The binder covered a stretch of archemetzincin, from a candidate division WOR-3 bacterium, made up of a short strand, the loops around it and parts of nearby helices. All structures and outcomes described here came from computational prediction, and none was measured at the bench.

Target sequence: MPDKINLVSIGAIDDALLSYLKEELAKIFPSAVELGAVIPIPKNCFNPRRRQYYSPLILKELGKKKKSGEVILGIIDLDLYVEGLNFIFGQADLSNRTGIISLTRLREEFYGKEGKEKIFYKRALTEAVHELGHIFGLPHCRNPNCVMFFSNSILDTDRKGYSFCPACQKKISLSDD

Starting binder sequence: DNFSPYSAEYERMINRLQEYKDNDDSKGYLELLEEFMIEAKEKGDEEKLDYLINQRVVFLRELYFGIYLN

Structure prediction before any mutation:
Amino acid sequence: MPDKINLVSIGAIDDALLSYLKEELAKIFPSAVELGAVIPIPKNCFNPRRRQYYSPLILKELGKKKKSGEVILGIIDLDLYVEGLNFIFGQADLSNRTGIISLTRLREEFYGKEGKEKIFYKRALTEAVHELGHIFGLPHCRNPNCVMFFSNSILDTDRKGYSFCPACQKKISLSDD
Amino acid sequence: DNFSPYSAEYERMINRLQEYKDNDDSKGYLELLEEFMIEAKEKGDEEKLDYLINQRVVFLRELYFGIYLN
Repeated sequence: MPDKINLVSIGAIDDALLSYLKEELAKIFPSAVELGAVIPIPKNCFNPRRRQYYSPLILKELGKKKKSGEVILGIIDLDLYVEGLNFIFGQADLSNRTGIISLTRLREEFYGKEGKEKIFYKRALTEAVHELGHIFGLPHCRNPNCVMFFSNSILDTDRKGYSFCPACQKKISLSDD
Repeated sequence: DNFSPYSAEYERMINRLQEYKDNDDSKGYLELLEEFMIEAKEKGDEEKLDYLINQRVVFLRELYFGIYLN
């Protein structure tokens, strides 16, 4: 049996989005997908100068909660950073089989545009699939139409979508069991 | 126009970088990346330079920590 995917909310996350992610991820991966605990926002990860949360520390805290037979994808609606980048959409730690995505920059409102639920949901699914691909052992892909392509901006996320290219699909199928 | 992941220039750049990744040649990868950064800076291509700077951070995290960003 492949490891189950545990979707962990960090702070309040909209239930409709969580249900959407659970349903769509179950179509894409052979794993069972479950909505896990809601954990509080770790305030010690906040950088007030940046107005952002430090992703590596949040991921470390998620890893402490991981149980045997599962992988964790954390979902946070707050902006994330790491040293050397202005922001990130997400991060995966291969050794702990944990990942996190941030919803903040996936909304059109972040870019000064009118919100559109379909665009937001597609972006969230794209980033969720991307981080889970890493957790299941895929590196970045050079194909900008593959979900495993590195997103430098939201434009890259929109262009790549949530589908694996044939090469990456083959790799994840061989490694997932 | 602006730097684009679908341009012929981008494809050539990525293919050259990927050859070093495929051969596990991290030093060669970083050296070529730095050459592209110098070229982008000389041309004033700020979008390409930003992309390459971020790629360097991403690659180093993969290399040393097994951490994937974006």

At the start, the binder's first helix lay against target Arg142, Pro144 and Phe149, and its third helix against target Leu85, Phe150 and Asn152. Its tail, Gly66 to Asn70, made backbone hydrogen bonds along the target's Gly90 to Leu94 stretch.

The first candidate put serine in place of Asn54 and histidine in place of Leu69, and its predicted affinity stood below that of the running best, the starting design. Asn54, on the third helix, had touched target Leu85 and hydrogen-bonded to Asn152. Leu69 had nestled against target Val82, Leu85 and Gln91. A shorter side chain at 54 and a more polar one at 69 could each have hurt, but no reliable pose emerged to check.

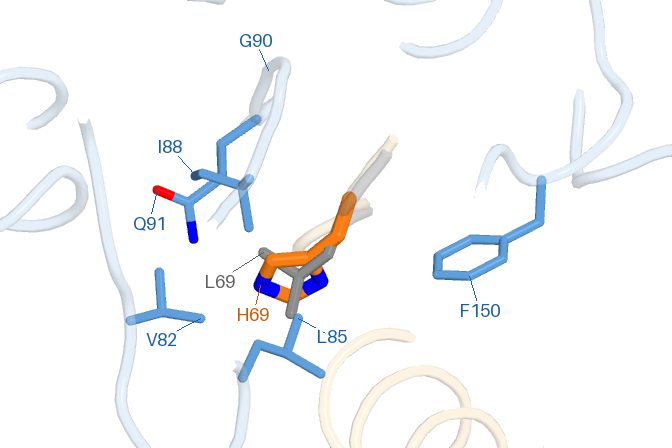
Histidine in place of Leu69 near target Val82, Leu85 and Gln91, with the old side chain gray, the new one orange and target residues blue. Dashes in these pictures mark polar contacts in a single prediction; only those that persist from model to model count as bonds in the text.

With isoleucine in place of Pro5 and aspartate in place of Glu62, modelled binding was severely impaired. Pro5 had rested on target Phe149, and Glu62 had hydrogen-bonded to target His140. Aspartate keeps the charge but reaches one carbon less far, and replacing proline frees the backbone. The binder could not be placed with confidence, so either mutation might have been responsible.

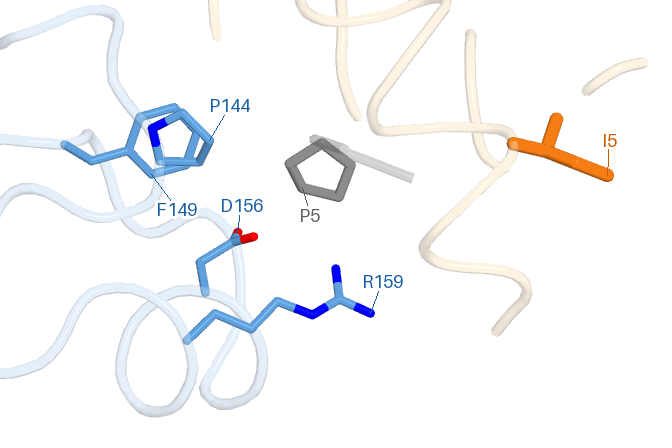
Isoleucine in place of Pro5, laid onto the earlier design's pose, near target Pro144, Phe149, Asp156 and Arg159.

Next came phenylalanine in place of both Ile67 and Leu69, and the predicted interaction suffered badly. Both belonged to the binder's short strand, where Ile67 had leaned on target Gln91. Two rings may have been too bulky there, though the pose was too uncertain to say.

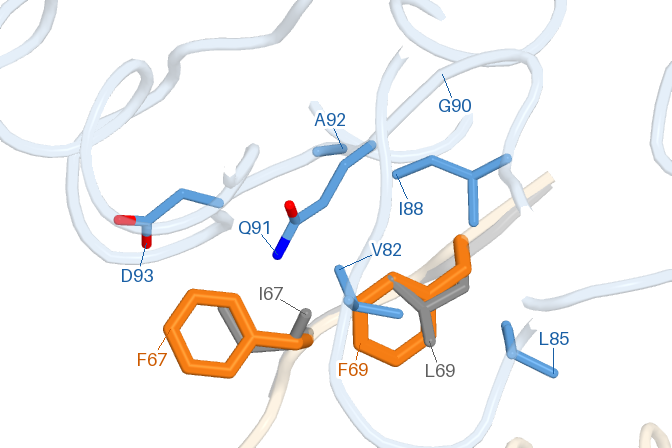
Phenylalanine in place of Ile67 and Leu69, beside target Val82, Leu85, Gln91 and Asp93.

Basically, glutamate in place of Tyr51 with methionine in place of Ile67 pushed computed binding far downward. Tyr51 had lain against target Phe150 and Asn152, and glutamate offered a charge instead of that flat ring. Methionine lacks the branching that suits isoleucine to a strand. Without a trustworthy pose, these remained possibilities only.

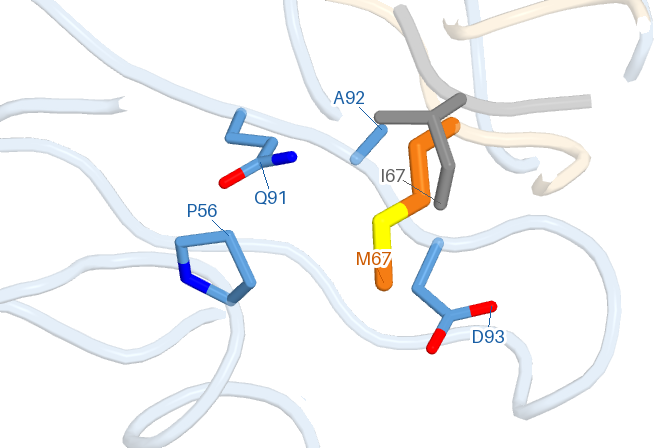
Methionine in place of Ile67, near target Pro56, Gln91, Ala92 and Asp93.

After serine in place of Asp50 and asparagine in place of Tyr68, predicted affinity stood far below that of the running best. Asp50 had hydrogen-bonded to target Asn152. Tyr68 had paired its backbone with target Ala92 and packed against His134 and Pro139, surfaces that a small amide would probably cover poorly. Again the model found no convincing placement.

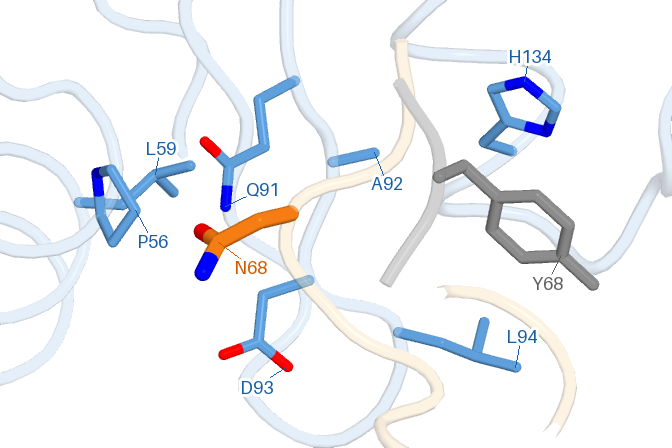
Asparagine in place of Tyr68, laid onto the earlier design's pose, near target Ala92, Leu94 and His134.

Under phenylalanine in place of Tyr51 and isoleucine in place of Leu69, expected binding was greatly impaired. One mutation removed a hydroxyl near target Phe150 and Asn152, and the other moved a branch point beside target Val82 and Leu85. Conservative as both were, they left no dependable pose, and the starting design remained the running best.

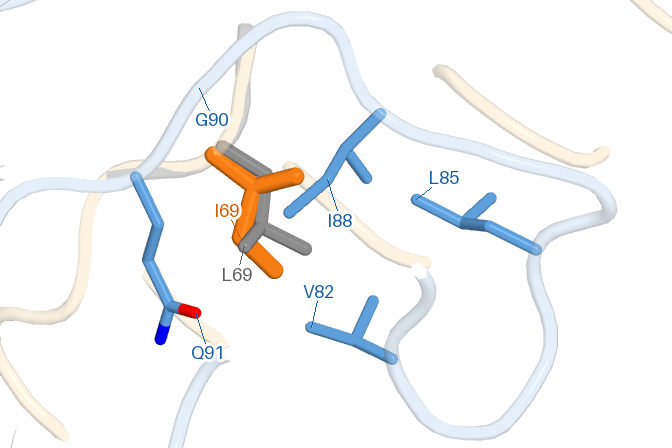
Isoleucine in place of Leu69, among target Val82, Leu85, Ile88 and Gln91.

The following candidate had only phenylalanine in place of Gln18, and the modelled interaction benefited greatly. From the first helix, glutamine had reached just target Arg142, whereas the ring lay across His140, Cys141 and Arg142. A broad aromatic face can cover loop backbone and sit against an arginine, which plausibly explained the gain. Elsewhere, binder Pro5 picked up target Asp156, while Tyr6 left Pro144 and hydrogen-bonded to the Leu155 backbone. This became the running best.

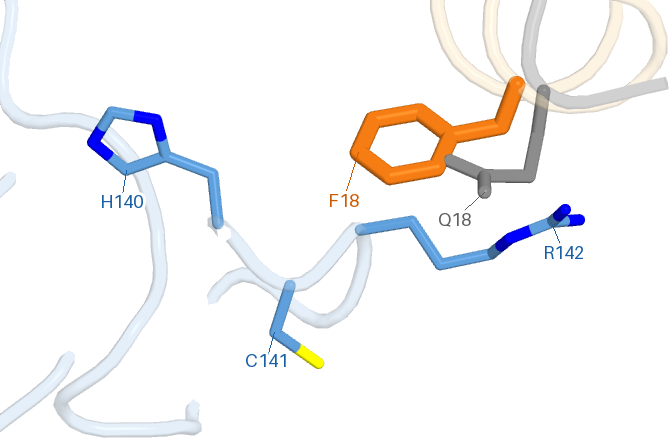
Phenylalanine in place of Gln18, with target His140, Cys141 and Arg142.

On that background, phenylalanine in place of Tyr51, now alone, pushed predicted binding downward. The new ring touched target Phe150 and Asn152 just as the old one had, so the contacts did not explain the loss. The hydroxyl seemed to matter, and tyrosine stayed.

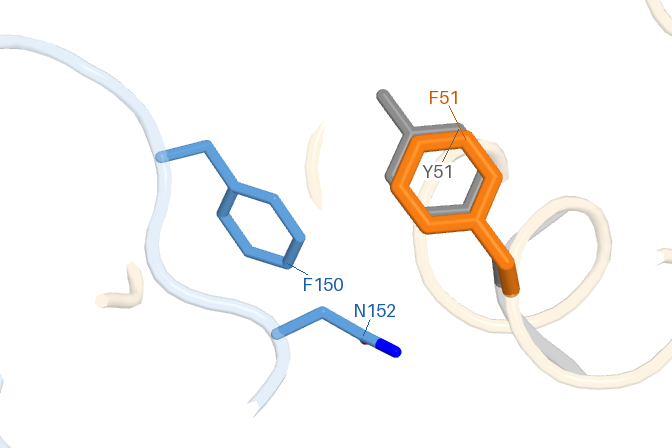
Phenylalanine in place of Tyr51, next to target Phe150 and Asn152.

With methionine in place of Tyr6 and glutamate in place of Ser7, computed affinity stood above that of the running best. Tyr6's contacts with target Leu155 and Arg159 disappeared, and neither new residue touched the target consistently. Binder Ile14 gained target Phe149, while Pro5, Tyr10 and Asn15 lost their links to Asp156, Phe149 and Arg142, respectively. The first helix may have resettled, but the contacts gave no clear reason for the improvement. Both mutations were carried forward.

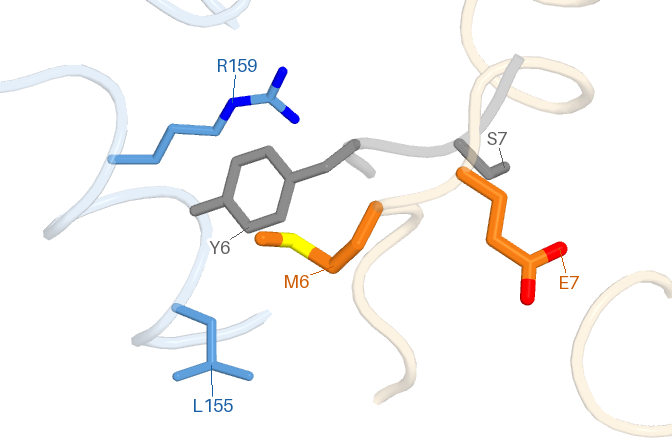
Methionine in place of Tyr6 and glutamate in place of Ser7, with target Leu155 and Arg159.

Under serine in place of Glu7 and glutamine in place of Phe18, both returns to the starting residues, predicted binding was sharply impaired. No reliable pose remained. Glu7 had made no lasting target contact, so losing the ring over target His140 to Arg142 was the likelier cause, although this pair could not establish that.

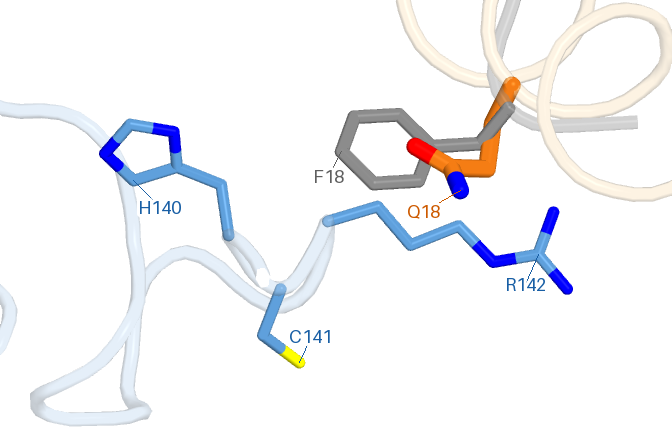
Glutamine in place of Phe18, near target His140, Cys141 and Arg142.

Given glutamine in place of Glu11 and leucine in place of Gln55, the computed interaction benefited. Glu11 had only grazed target Pro144, whereas glutamine packed against it and hydrogen-bonded to the Arg142 backbone. An amide can donate a hydrogen bond to a carbonyl, which a charged carboxylate cannot. Leu55 kept the contact with target Phe150, offering that ring a greasier partner, and binder Phe3 gained Pro144 and Arg159. Either mutation could have helped, and both entered the running best.

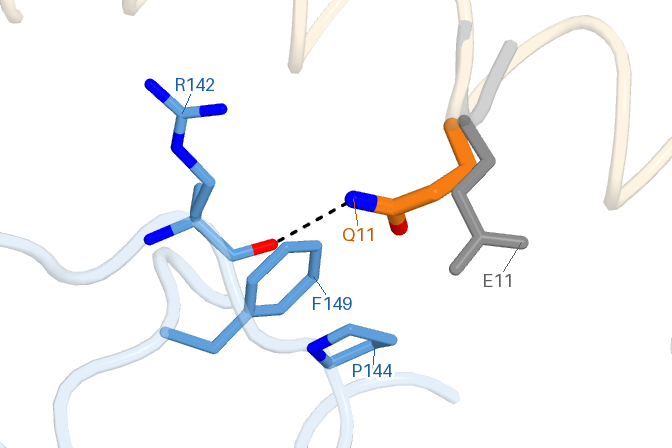
Glutamine in place of Glu11, with target Arg142, Pro144 and Phe149.

By itself, serine in place of Asp50 moved predicted binding basically nowhere. Asp50 no longer held its early hydrogen bond to target Asn152, and serine made no regular contact either. The running best was unchanged.

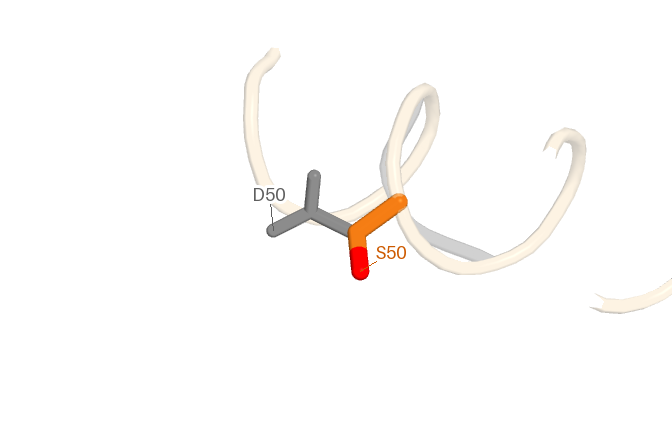
Serine in place of Asp50, with no target residue close enough to be drawn.

When serine in place of Asp50 was joined by phenylalanine in place of Leu69, modelled affinity stood below that of the running best. Since the serine alone had been about neutral, suspicion fell on the ring. It kept leucine's partners and added target Ile88 and a backbone hydrogen bond to His140. Binder Asn70 gained hydrogen bonds but lost Ile88, Tyr68 lost target Leu94, and Arg61 lost its bond to the Glu83 backbone. The larger residue apparently made its contacts at its neighbours' expense.

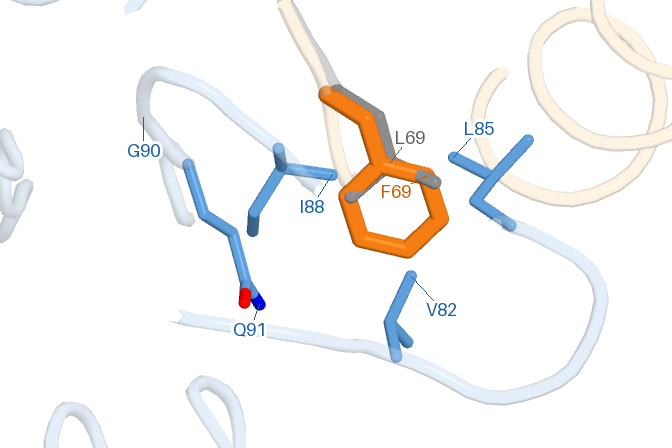
Phenylalanine in place of Leu69, among target Val82, Leu85, Ile88 and Gln91.

Under isoleucine in place of Phe59 and phenylalanine in place of Leu69, expected binding was heavily impaired. The ring at 69 made the same contacts as in the previous candidate. Binder Glu62 and Tyr68 gained target His140, but Tyr68 again lost Leu94, and Arg61 lost both its hydrogen bond and its salt bridge to target Glu83. Neither residue at 59 steadily touched the target, so any effect there was probably indirect, perhaps through the binder's own packing.

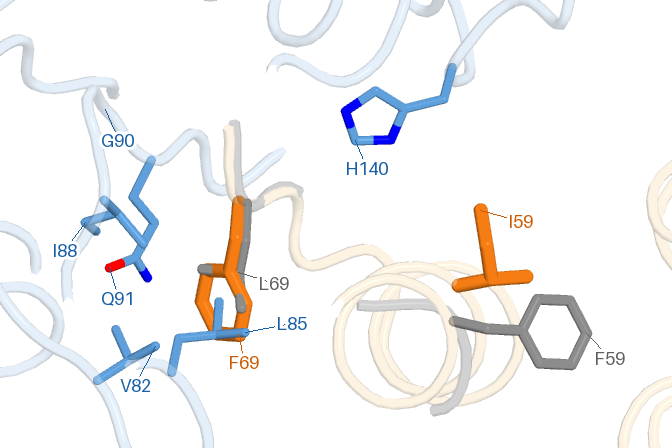
Isoleucine in place of Phe59 and phenylalanine in place of Leu69, with target Val82, Leu85, Gln91 and His140.

With serine in place of both Asp50 and Asn54, the predicted interaction suffered. Position 50 still made no steady contact. Asn54 had packed against target Leu85 and hydrogen-bonded to Asn152, while serine merely brushed them. Given the earlier neutral result at 50, the shorter reach at 54 was the probable cause.

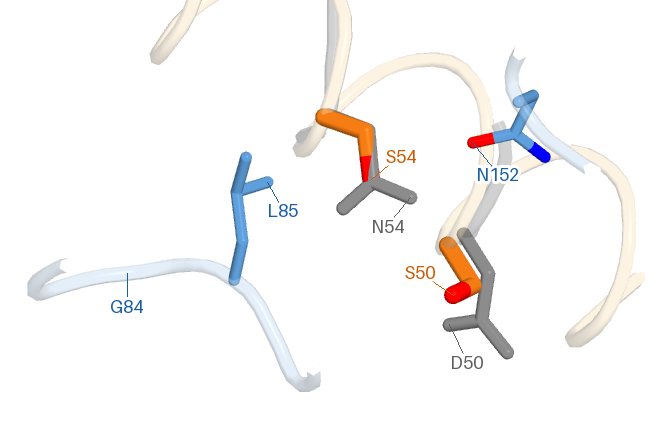
Serine in place of Asp50 and Asn54, with target Gly84, Leu85 and Asn152.

Leucine in place of Phe18 drove computed binding far downward. Leucine kept target Arg142 but missed His140 and Cys141. Binder Tyr51 regained target Phe150, but Ile14 lost Arg142, and Phe3 lost Pro144 and Arg159. Like glutamine, leucine covered only part of this loop, suggesting that the site needed the ring's breadth and that greasiness was not enough.

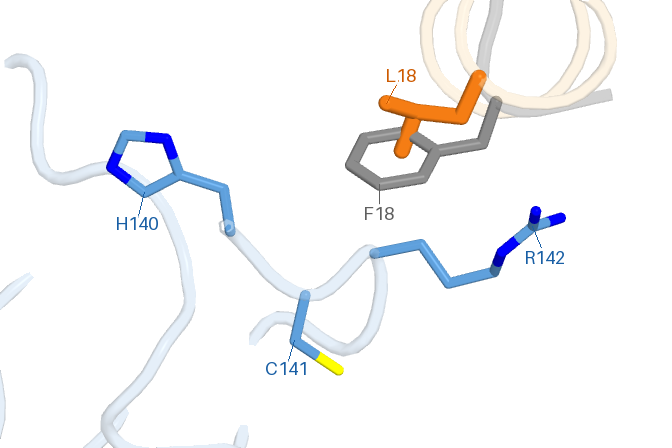
Leucine in place of Phe18, near target His140, Cys141 and Arg142.

The best design overall therefore carried Met6, Glu7, Gln11, Phe18 and Leu55. It had a confidently modelled interface and was predicted to bind far better than the starting design.

Final binder sequence: DNFSPMEAEYQRMINRLFEYKDNDDSKGYLELLEEFMIEAKEKGDEEKLDYLINLRVVFLRELYFGIYLN

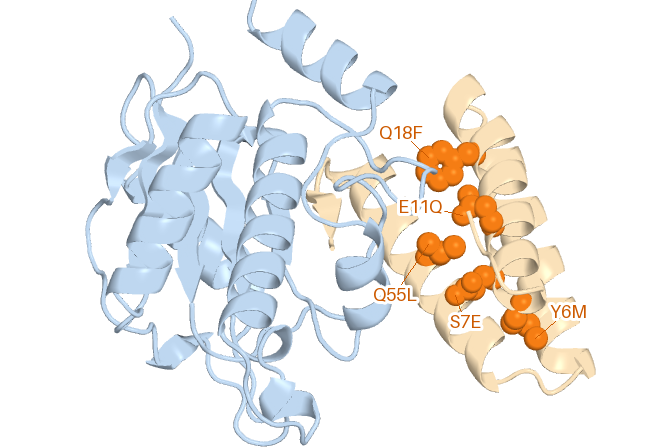
The whole final complex, with the target pale blue, the binder pale orange and the side chains that differ from the start as orange spheres.

For this target, the predictions most clearly favored an aromatic ring at binder position 18, spanning target His140 to Arg142. Nearby, binder Ile14 packed against Arg142 and Asp22 formed a salt bridge to it. An amide at 11 for the Arg142 backbone and leucine at 55 for target Phe150 were favored as a pair, as were Met6 and Glu7. On the third helix, the predictions favored keeping Tyr51 beside target Asn152, Asn54 reaching Leu85 and Asn152, and probably Arg61 paired with Glu83, while position 50 tolerated serine.

The tail was best left alone, with its backbone bonded to the target strand, Tyr68 against target His134 and Pro139, Leu69 against Val82 and Leu85, and the untested Asn70 hydrogen-bonded to Phe89, Gly90 and Ser151. Every candidate that altered 67, 68 or 69 was predicted to bind worse, though each carried a second mutation. The predictions argued against glutamine or leucine at 18, losing the hydroxyl at 51, shortening 54, and enlarging 69, even when that added contacts.